A phenylalanine, lying on a strand near the end of the chain, marked this site on hydroxymethylglutaryl-CoA reductase from Chloroflexota. Around it were neighbouring strands, a short helix and a lysine-bearing loop. The binder was a nanobody, numbered here sequentially along its chain, as is the target. Binding was never measured: every structure and outcome below came from a computational model.

The target sequence, possibly one domain of the enzyme: MKIPGFILKRLYVKSSLRRVPGGFQFQLRNSLGSGYAKRVLPLKIDAFTVLPGKTSFEVDGKSTNFEDVDESTPFTLGMNKTTTIRCEYNDLSSGLHTIEMSFEVAGLGILSFNFSDFIE

The starting nanobody: EVQLVESGGGLVQPGGSLRLSCAASGSISSIEHMAWYRQAPGKGRELVAGINDEDYTVYADSVKGRFTISRDNAKNTLYLQMNSLRPEDTAVYYCAFAIEDYARDKITLYWGQGTLVTVSS

Modelled complex:
Amino acid sequence: MKIPGFILKRLYVKSSLRRVPGGFQFQLRNSLGSGYAKRVLPLKIDAFTVLPGKTSFEVDGKSTNFEDVDESTPFTLGMNKTTTIRCEYNDLSSGLHTIEMSFEVAGLGILSFNFSDFIE
Amino acid sequence: EVQLVESGGGLVQPGGSLRLSCAASGSISSIEHMAWYRQAPGKGRELVAGINDEDYTVYADSVKGRFTISRDNAKNTLYLQMNSLRPEDTAVYYCAFAIEDYARDKITLYWGQGTLVTVSS
Repeated sequence: MKIPGFILKRLYVKSSLRRVPGGFQFQLRNSLGSGYAKRVLPLKIDAFTVLPGKTSFEVDGKSTNFEDVDESTPFTLGMNKTTTIRCEYNDLSSGLHTIEMSFEVAGLGILSFNFSDFIE
Repeated sequence: EVQLVESGGGLVQPGGSLRLSCAASGSISSIEHMAWYRQAPGKGRELVAGINDEDYTVYADSVKGRFTISRDNAKNTLYLQMNSLRPEDTAVYYCAFAIEDYARDKITLYWGQGTLVTVSS
């Protein structure tokens, strides 16, 4: 079964994209249902791929790099938990940007969504 | 299939005001973001102001307090009220609409052709 990208786009917390020291961050909030990913693919920003060692997620104060995600250390979005995605990428100009997130879920394959938002 | 037409540019003295308009026509589904960008001679294009479908706004620091972005949903029209204009505001101003493309599961960014604003004494 495939989940459409526009449904997965609801994970994105609107207006959460912002600059931070060393790059940018945005937030996800799972209201769709329980699940885990055994692999998170590198982020794409305006169709450019960011190295997986430069991207991490944080939930409940614990940070994990995308490159460290596997079956024993999965990417899991707890129901109604806010997850912060932090990316070490400084070349983001002010204005509208599109981010694509992709992850591999056992039994479902690779799921993807994208969103666009302003960054100051 | 979507066309954006800017208007309201012109020549104005420092301290003056202009109001830019951008009307969208064509097959318009869901507009998520609307923005004004500008490009001065010899410079890159920069964000001036943006507004989303929930009326959240952003402004470049150089225009805060002087420019106001607004929209009219019924007319698919974007506005920029520019007050207290300065010579450094001289640029070609472009509107941009980010519109949902449900068939491709992505957002497509449409640009207008630009309208020239010249601020000179």

Each design changed the best binder so far, called the template. Changed residues always belong to the binder, and the partners they touch belong to the target.

The first change was Glu32Trp in CDR1, where the glutamate formed a salt bridge with Lys9 on the target's helix. Computed binding was much weaker. The model could not place the variant with confidence, perhaps because a bulky, neutral ring could neither pair with the lysine nor fit beside it.

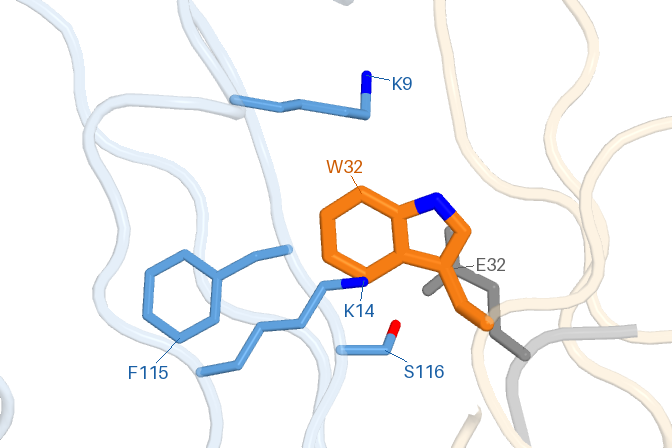
Glu32Trp near target Lys9 and Ser116, with the old side chain gray, the new one orange and target residues blue. These views use one predicted model apiece and draw its polar contacts as dashes; the text goes by what most predictions agree on, which may be fewer bonds.

Tyr56Arg replaced a CDR2 tyrosine that only grazed the target's Ser15. The variant was predicted to bind more strongly and became the template. Arg56 packed against Ser15 and hydrogen-bonded to it, suggesting that a long, flexible donor reached this loop better than a rigid ring.

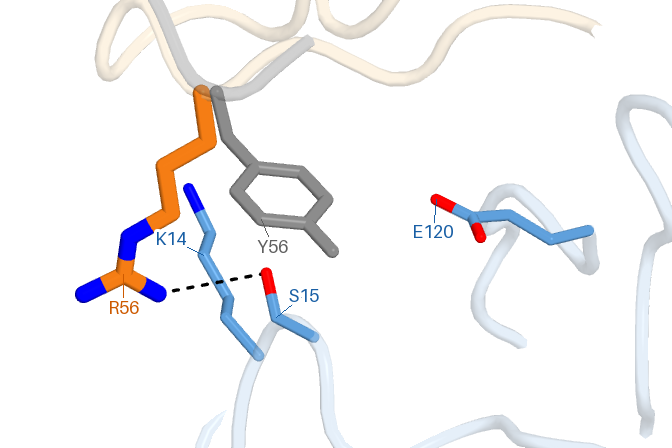
Tyr56Arg with target Lys14, Ser15 and Glu120.

Glu54Lys reversed the charge of a CDR2 residue resting against the target's Lys14. Predicted binding trailed that of the template. Lys54 made no lasting contact, plausibly because the two positive charges repelled each other.

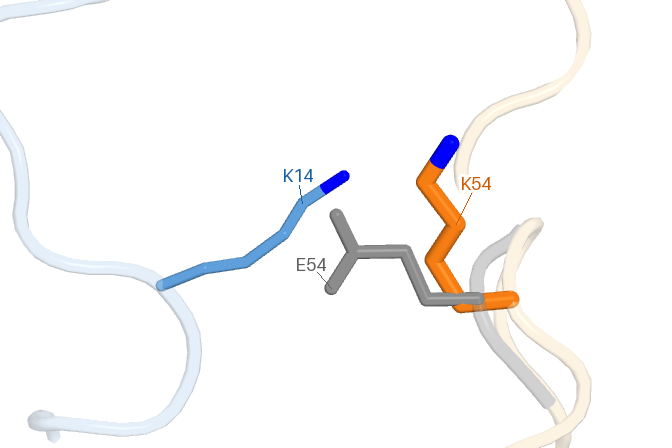
Glu54Lys with target Lys14.

Glu54Tyr/Ile107His revisited that Lys14 contact and altered a CDR3 isoleucine that brushed Lys9 and the strand from Asn114 to Ser116. According to the prediction, the binder held the target about as well as before, and the template stayed. Tyr54 still packed on Lys14, while His107 hydrogen-bonded to Ser116. A neutral residue thus seemed tolerable at 54, although the histidine may have masked a cost.

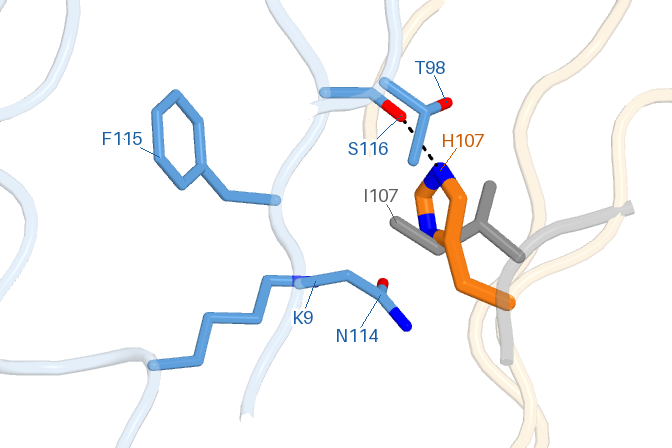
Ile107His with target Lys9, Asn114, Phe115 and Ser116.

Tyr102Phe/Ile107Val trimmed two CDR3 residues, the tyrosine packed on the target's Phe6 and the same loosely engaged isoleucine. Computed binding was essentially unaltered, and neither change was kept. Phe102 lost steady contact and Val107 only skimmed the surface, so these contacts apparently contributed little here.

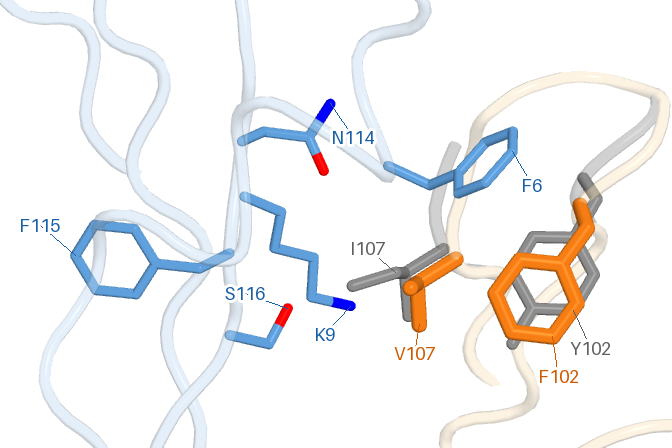
Tyr102Phe and Ile107Val with target Phe6, Lys9 and Ser116.

Asn52Ser/Tyr102Phe/Lys106Arg/Ile107Val repeated that pair with two additions. Asn52 in CDR2 had lightly touched Ser15 and Phe118, and Lys106 in CDR3 had no steady partner. The variant was expected to bind far more strongly, and all four changes entered the template. Arg106 formed a salt bridge with the target's Glu100, Val107 made a backbone hydrogen bond to Asn114, and Phe102 packed on Phe6. The binder's Glu32 and His33 also gained hydrogen bonds to Ser116, and its Ala98 met Leu96. The new bridge was an attractive explanation, but this design could not separate the contributions.

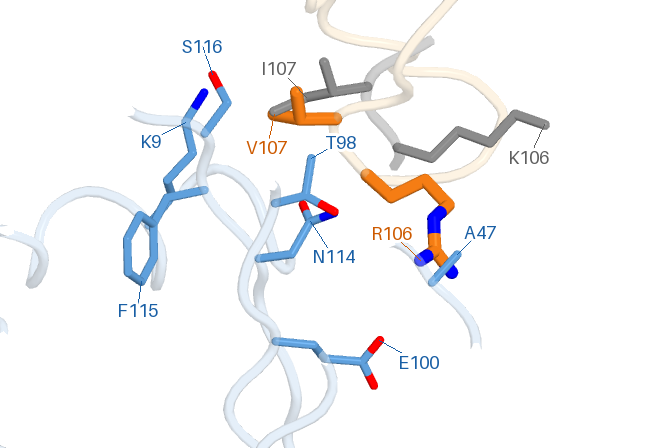
Lys106Arg and Ile107Val with target Glu100, Asn114 and Ser116.

Leu109Val shortened a CDR3 side chain that lay across the target's Leu96 and Thr98. Modelled binding fell far behind the template's. Val109 reached only Leu96, and the Arg106 bridge and both new bonds to Ser116 disappeared. The leucine's reach probably helped seat the whole loop.

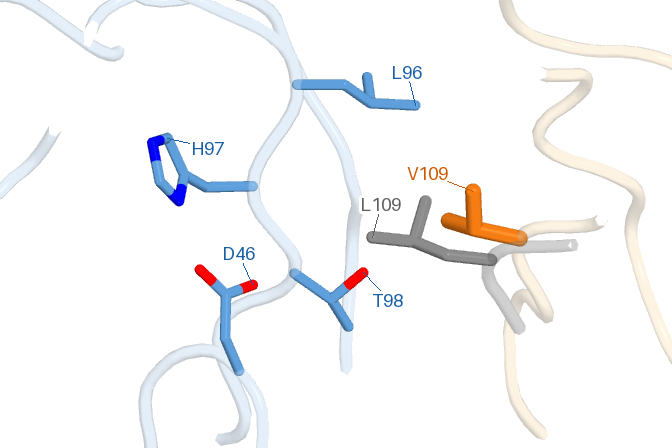
Leu109Val with target Leu96, His97 and Thr98.

Met34Gln/Phe102Tyr/Arg106Lys/Val107Ile changed a CDR1 methionine at the fringe of Phe118 and restored three starting residues, at positions contacting Phe6, the target's Glu100 and Asn114. The prediction made the binder much worse at holding the target. Ile107 added packing on Phe115 and Ser116, but Lys106 formed no salt bridge. Losing that bridge may have mattered, though any of the four changes could have contributed.

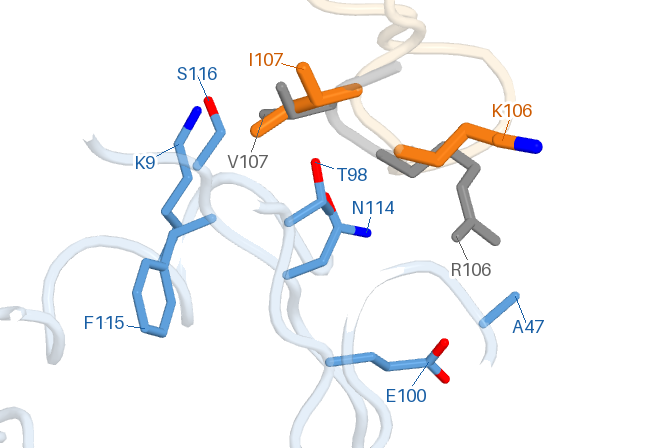
Arg106Lys and Val107Ile with target Glu100, Asn114, Phe115 and Ser116.

Ser52Phe put a ring where the serine had just reached the target's Phe118. Computed binding hardly changed, so the serine remained. Phe52 packed on Leu96 and Phe118, but the binder's His33 lost its Phe118 contact and its Asp53 came close to the target's like-charged Asp117. Gains and losses may have cancelled.

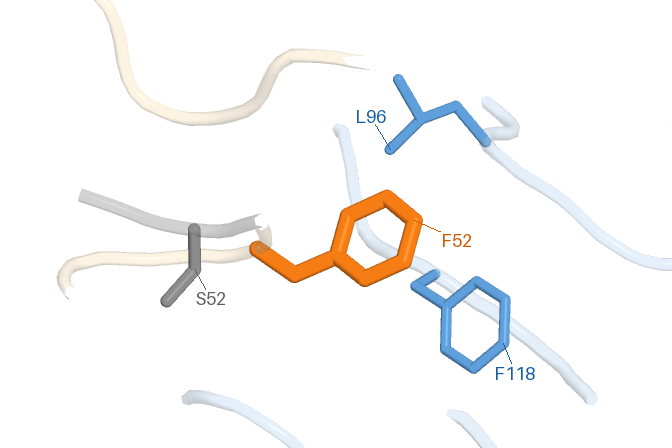
Ser52Phe with target Leu96 and Phe118.

His33Asp/Leu109Phe altered the leucine over Leu96 and Thr98, along with a CDR1 histidine that touched Leu96 and the strand from Ser116 to Phe118. The variant was predicted to bind less strongly. Phe109 kept the leucine's partners and added His97. Asp33 paired with Lys14, but the binder's Glu54 lost its own bridge to that lysine, and the new acid sat near the target's Asp117. Repulsion there was one possible cause.

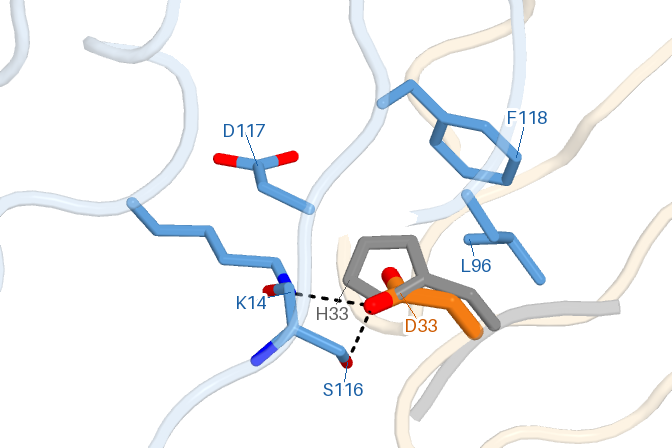
His33Asp with target Lys14, Ser116, Asp117 and Phe118.

Phe102Tyr/Leu109Asp added a hydroxyl to the ring on Phe6 and replaced the leucine covering Leu96 and Thr98. Predicted binding trailed the template's by a wide margin, and no reliable complex emerged. A charge against a hydrophobic patch was the likelier problem, since Tyr102 had been accommodated earlier.

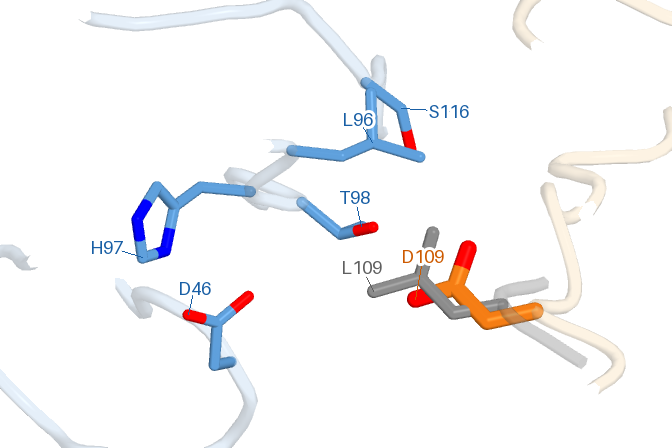
Leu109Asp with target Asp46, Leu96 and Thr98.

Glu32Tyr returned to the glutamate, which by now both paired with the target's Lys9 and hydrogen-bonded to Ser116. According to the prediction, the binder became far worse at holding the target. As with tryptophan, its placement was uncertain, suggesting that an aromatic ring could not stand in for the carboxylate.

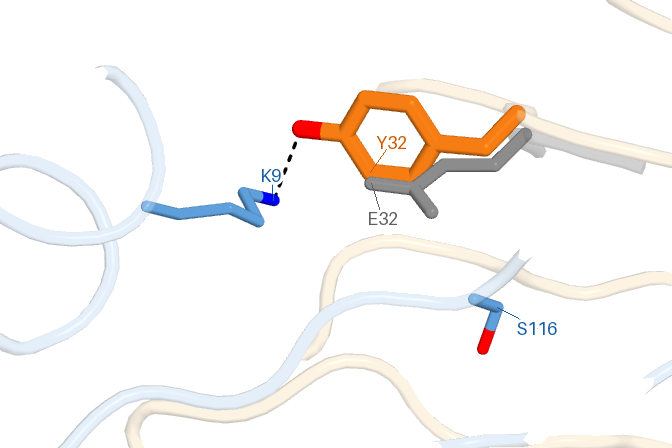
Glu32Tyr with target Lys9 and Ser116.

Ala35Leu/Gly50Val/Val107Ile/Leu109Trp enlarged four residues. Ala35 in CDR1 had packed on Phe118, Gly50 in CDR2 had grazed it, Val107 had bonded to Asn114, and Leu109 had covered Leu96 and Thr98. Computed binding was much weaker, with no dependable binding geometry. Crowding was plausible, but no single change could be blamed.

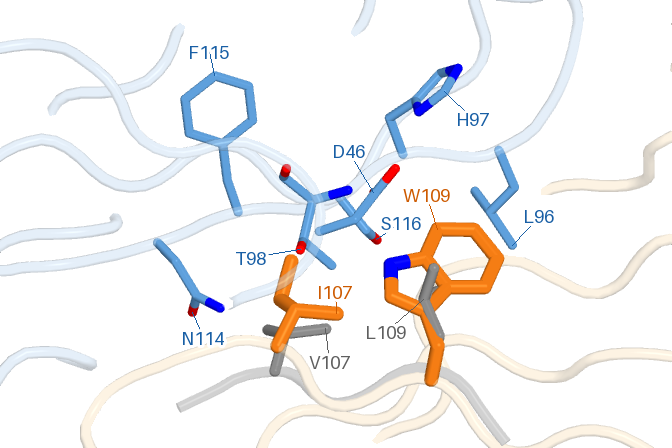
Val107Ile and Leu109Trp, laid onto the earlier design's pose, with target Leu96, Thr98 and Asn114.

Arg106Asn changed only the residue bridging to the target's Glu100. The variant was expected to bind far less strongly. Asn106 merely brushed Asn114, and the hydrogen bonds that the binder's Glu32 and His33 had gained to Ser116 vanished too. This isolated the arginine's importance. Because lysine had not formed the bridge either, the reach and broad hydrogen-bonding surface of the guanidinium group probably mattered beyond its charge.

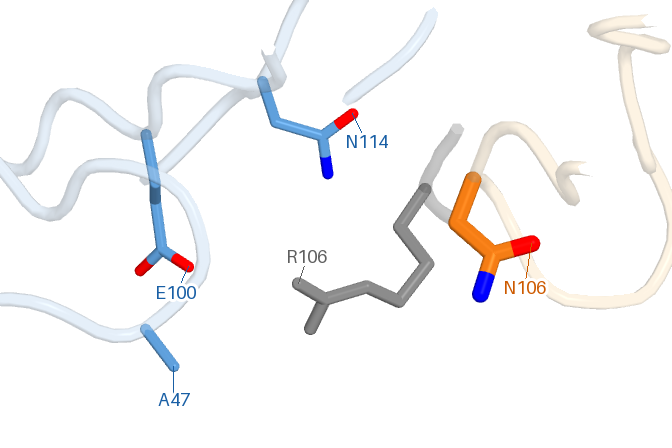
Arg106Asn with target Ala47, Glu100 and Asn114.

Asp105Tyr/Leu109Lys replaced the leucine on Leu96 and Thr98 and a CDR3 aspartate that hydrogen-bonded to the backbone of the target's Gly5 and Phe6. Modelled binding fell well short of the template's, and the variant could not be confidently positioned. Either change could have been responsible: an aspartate suits the exposed amides at the start of a helix, and a lysine is a poor match for a hydrophobic surface.

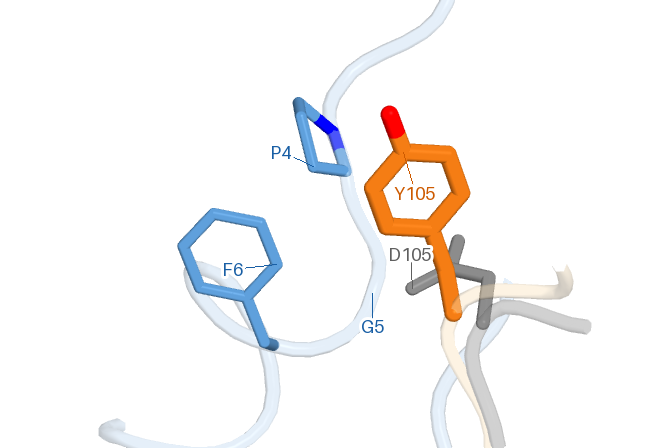
Asp105Tyr with target Pro4, Gly5 and Phe6.

Ser30Tyr/Glu100Phe changed a CDR1 serine with no steady contact and the binder's own Glu100, in CDR3, which formed a second salt bridge to Lys9. The prediction made the binder better at holding the target, and both changes joined the template. Phe100 packed on Phe6 and Lys9, whereas Tyr30 only grazed Lys14. With Glu32 still balancing the charge of Lys9, covering the helix may have been worth more than a second bridge, though the two changes were not tried separately.

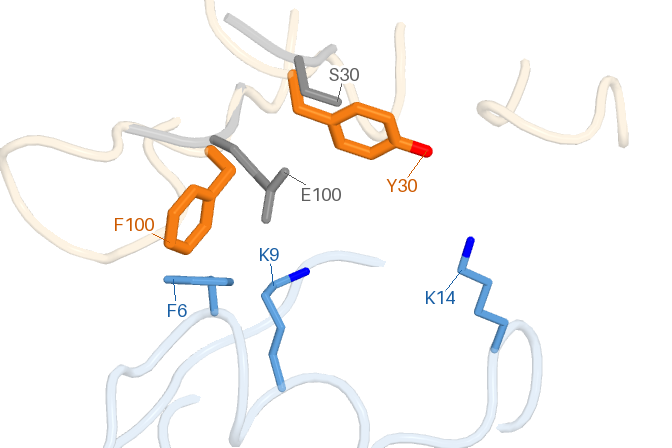
Ser30Tyr and Glu100Phe with target Phe6, Lys9 and Lys14.

Ser29Asp/Phe102Tyr altered another CDR1 serine that lacked a partner, plus the ring resting on Phe6. Computed binding was about the same, and the template stood. Asp29 found no partner and Tyr102 still packed on Phe6, so the hydroxyl seemed to matter little.

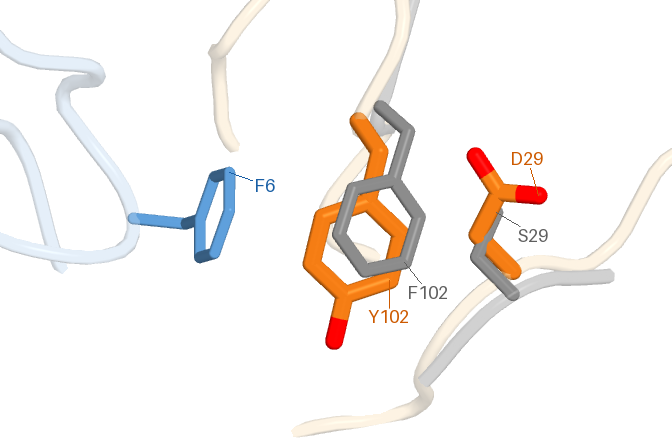
Ser29Asp and Phe102Tyr with target Phe6.

The best design overall therefore carried Ser30Tyr/Asn52Ser/Tyr56Arg/Glu100Phe/Tyr102Phe/Lys106Arg/Ile107Val. It had a confidently modelled interface and was predicted to bind far better than the starting nanobody.

Its sequence: EVQLVESGGGLVQPGGSLRLSCAASGSISYIEHMAWYRQAPGKGRELVAGISDEDRTVYADSVKGRFTISRDNAKNTLYLQMNSLRPEDTAVYYCAFAIFDFARDRVTLYWGQGTLVTVSS

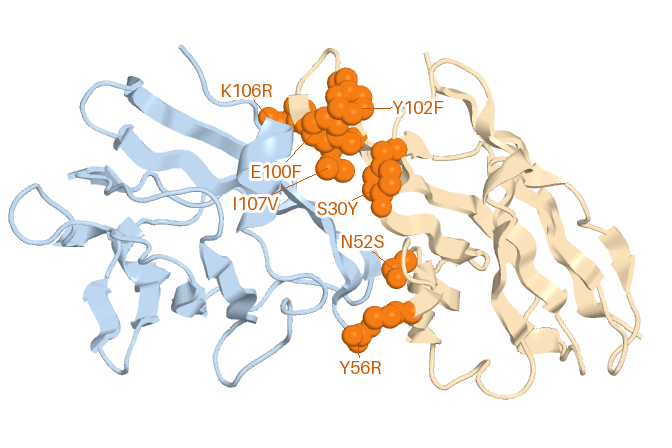
The final complex, with the target pale blue, the binder pale orange and side chains that differ from the start as orange spheres.

For this target, the predictions favored a hydrophobic centre ringed by well-placed polar contacts. Three binder residues had the clearest support from single changes: Glu32 pairing with the target's Lys9, Arg106 reaching the target's Glu100, and Leu109 spanning its Leu96 and Thr98. Arg56 added a useful hydrogen bond to Ser15. With less direct evidence, the predictions also favored aromatic rings at binder positions 100 and 102 against Phe6, Asp105 at the start of the target's helix, and His33 and a small residue at 35 against Phe118.

Binder positions 29, 52 and 107 appeared more forgiving. The predictions argued against aromatics at 32, a positive charge at 54 facing Lys14, and a short neutral side chain at 106. They also disfavored shortening Leu109 and, from combined changes only, placing a charge at 109, putting an acid at 33 beside Asp117, or adding bulk at several packed positions at once.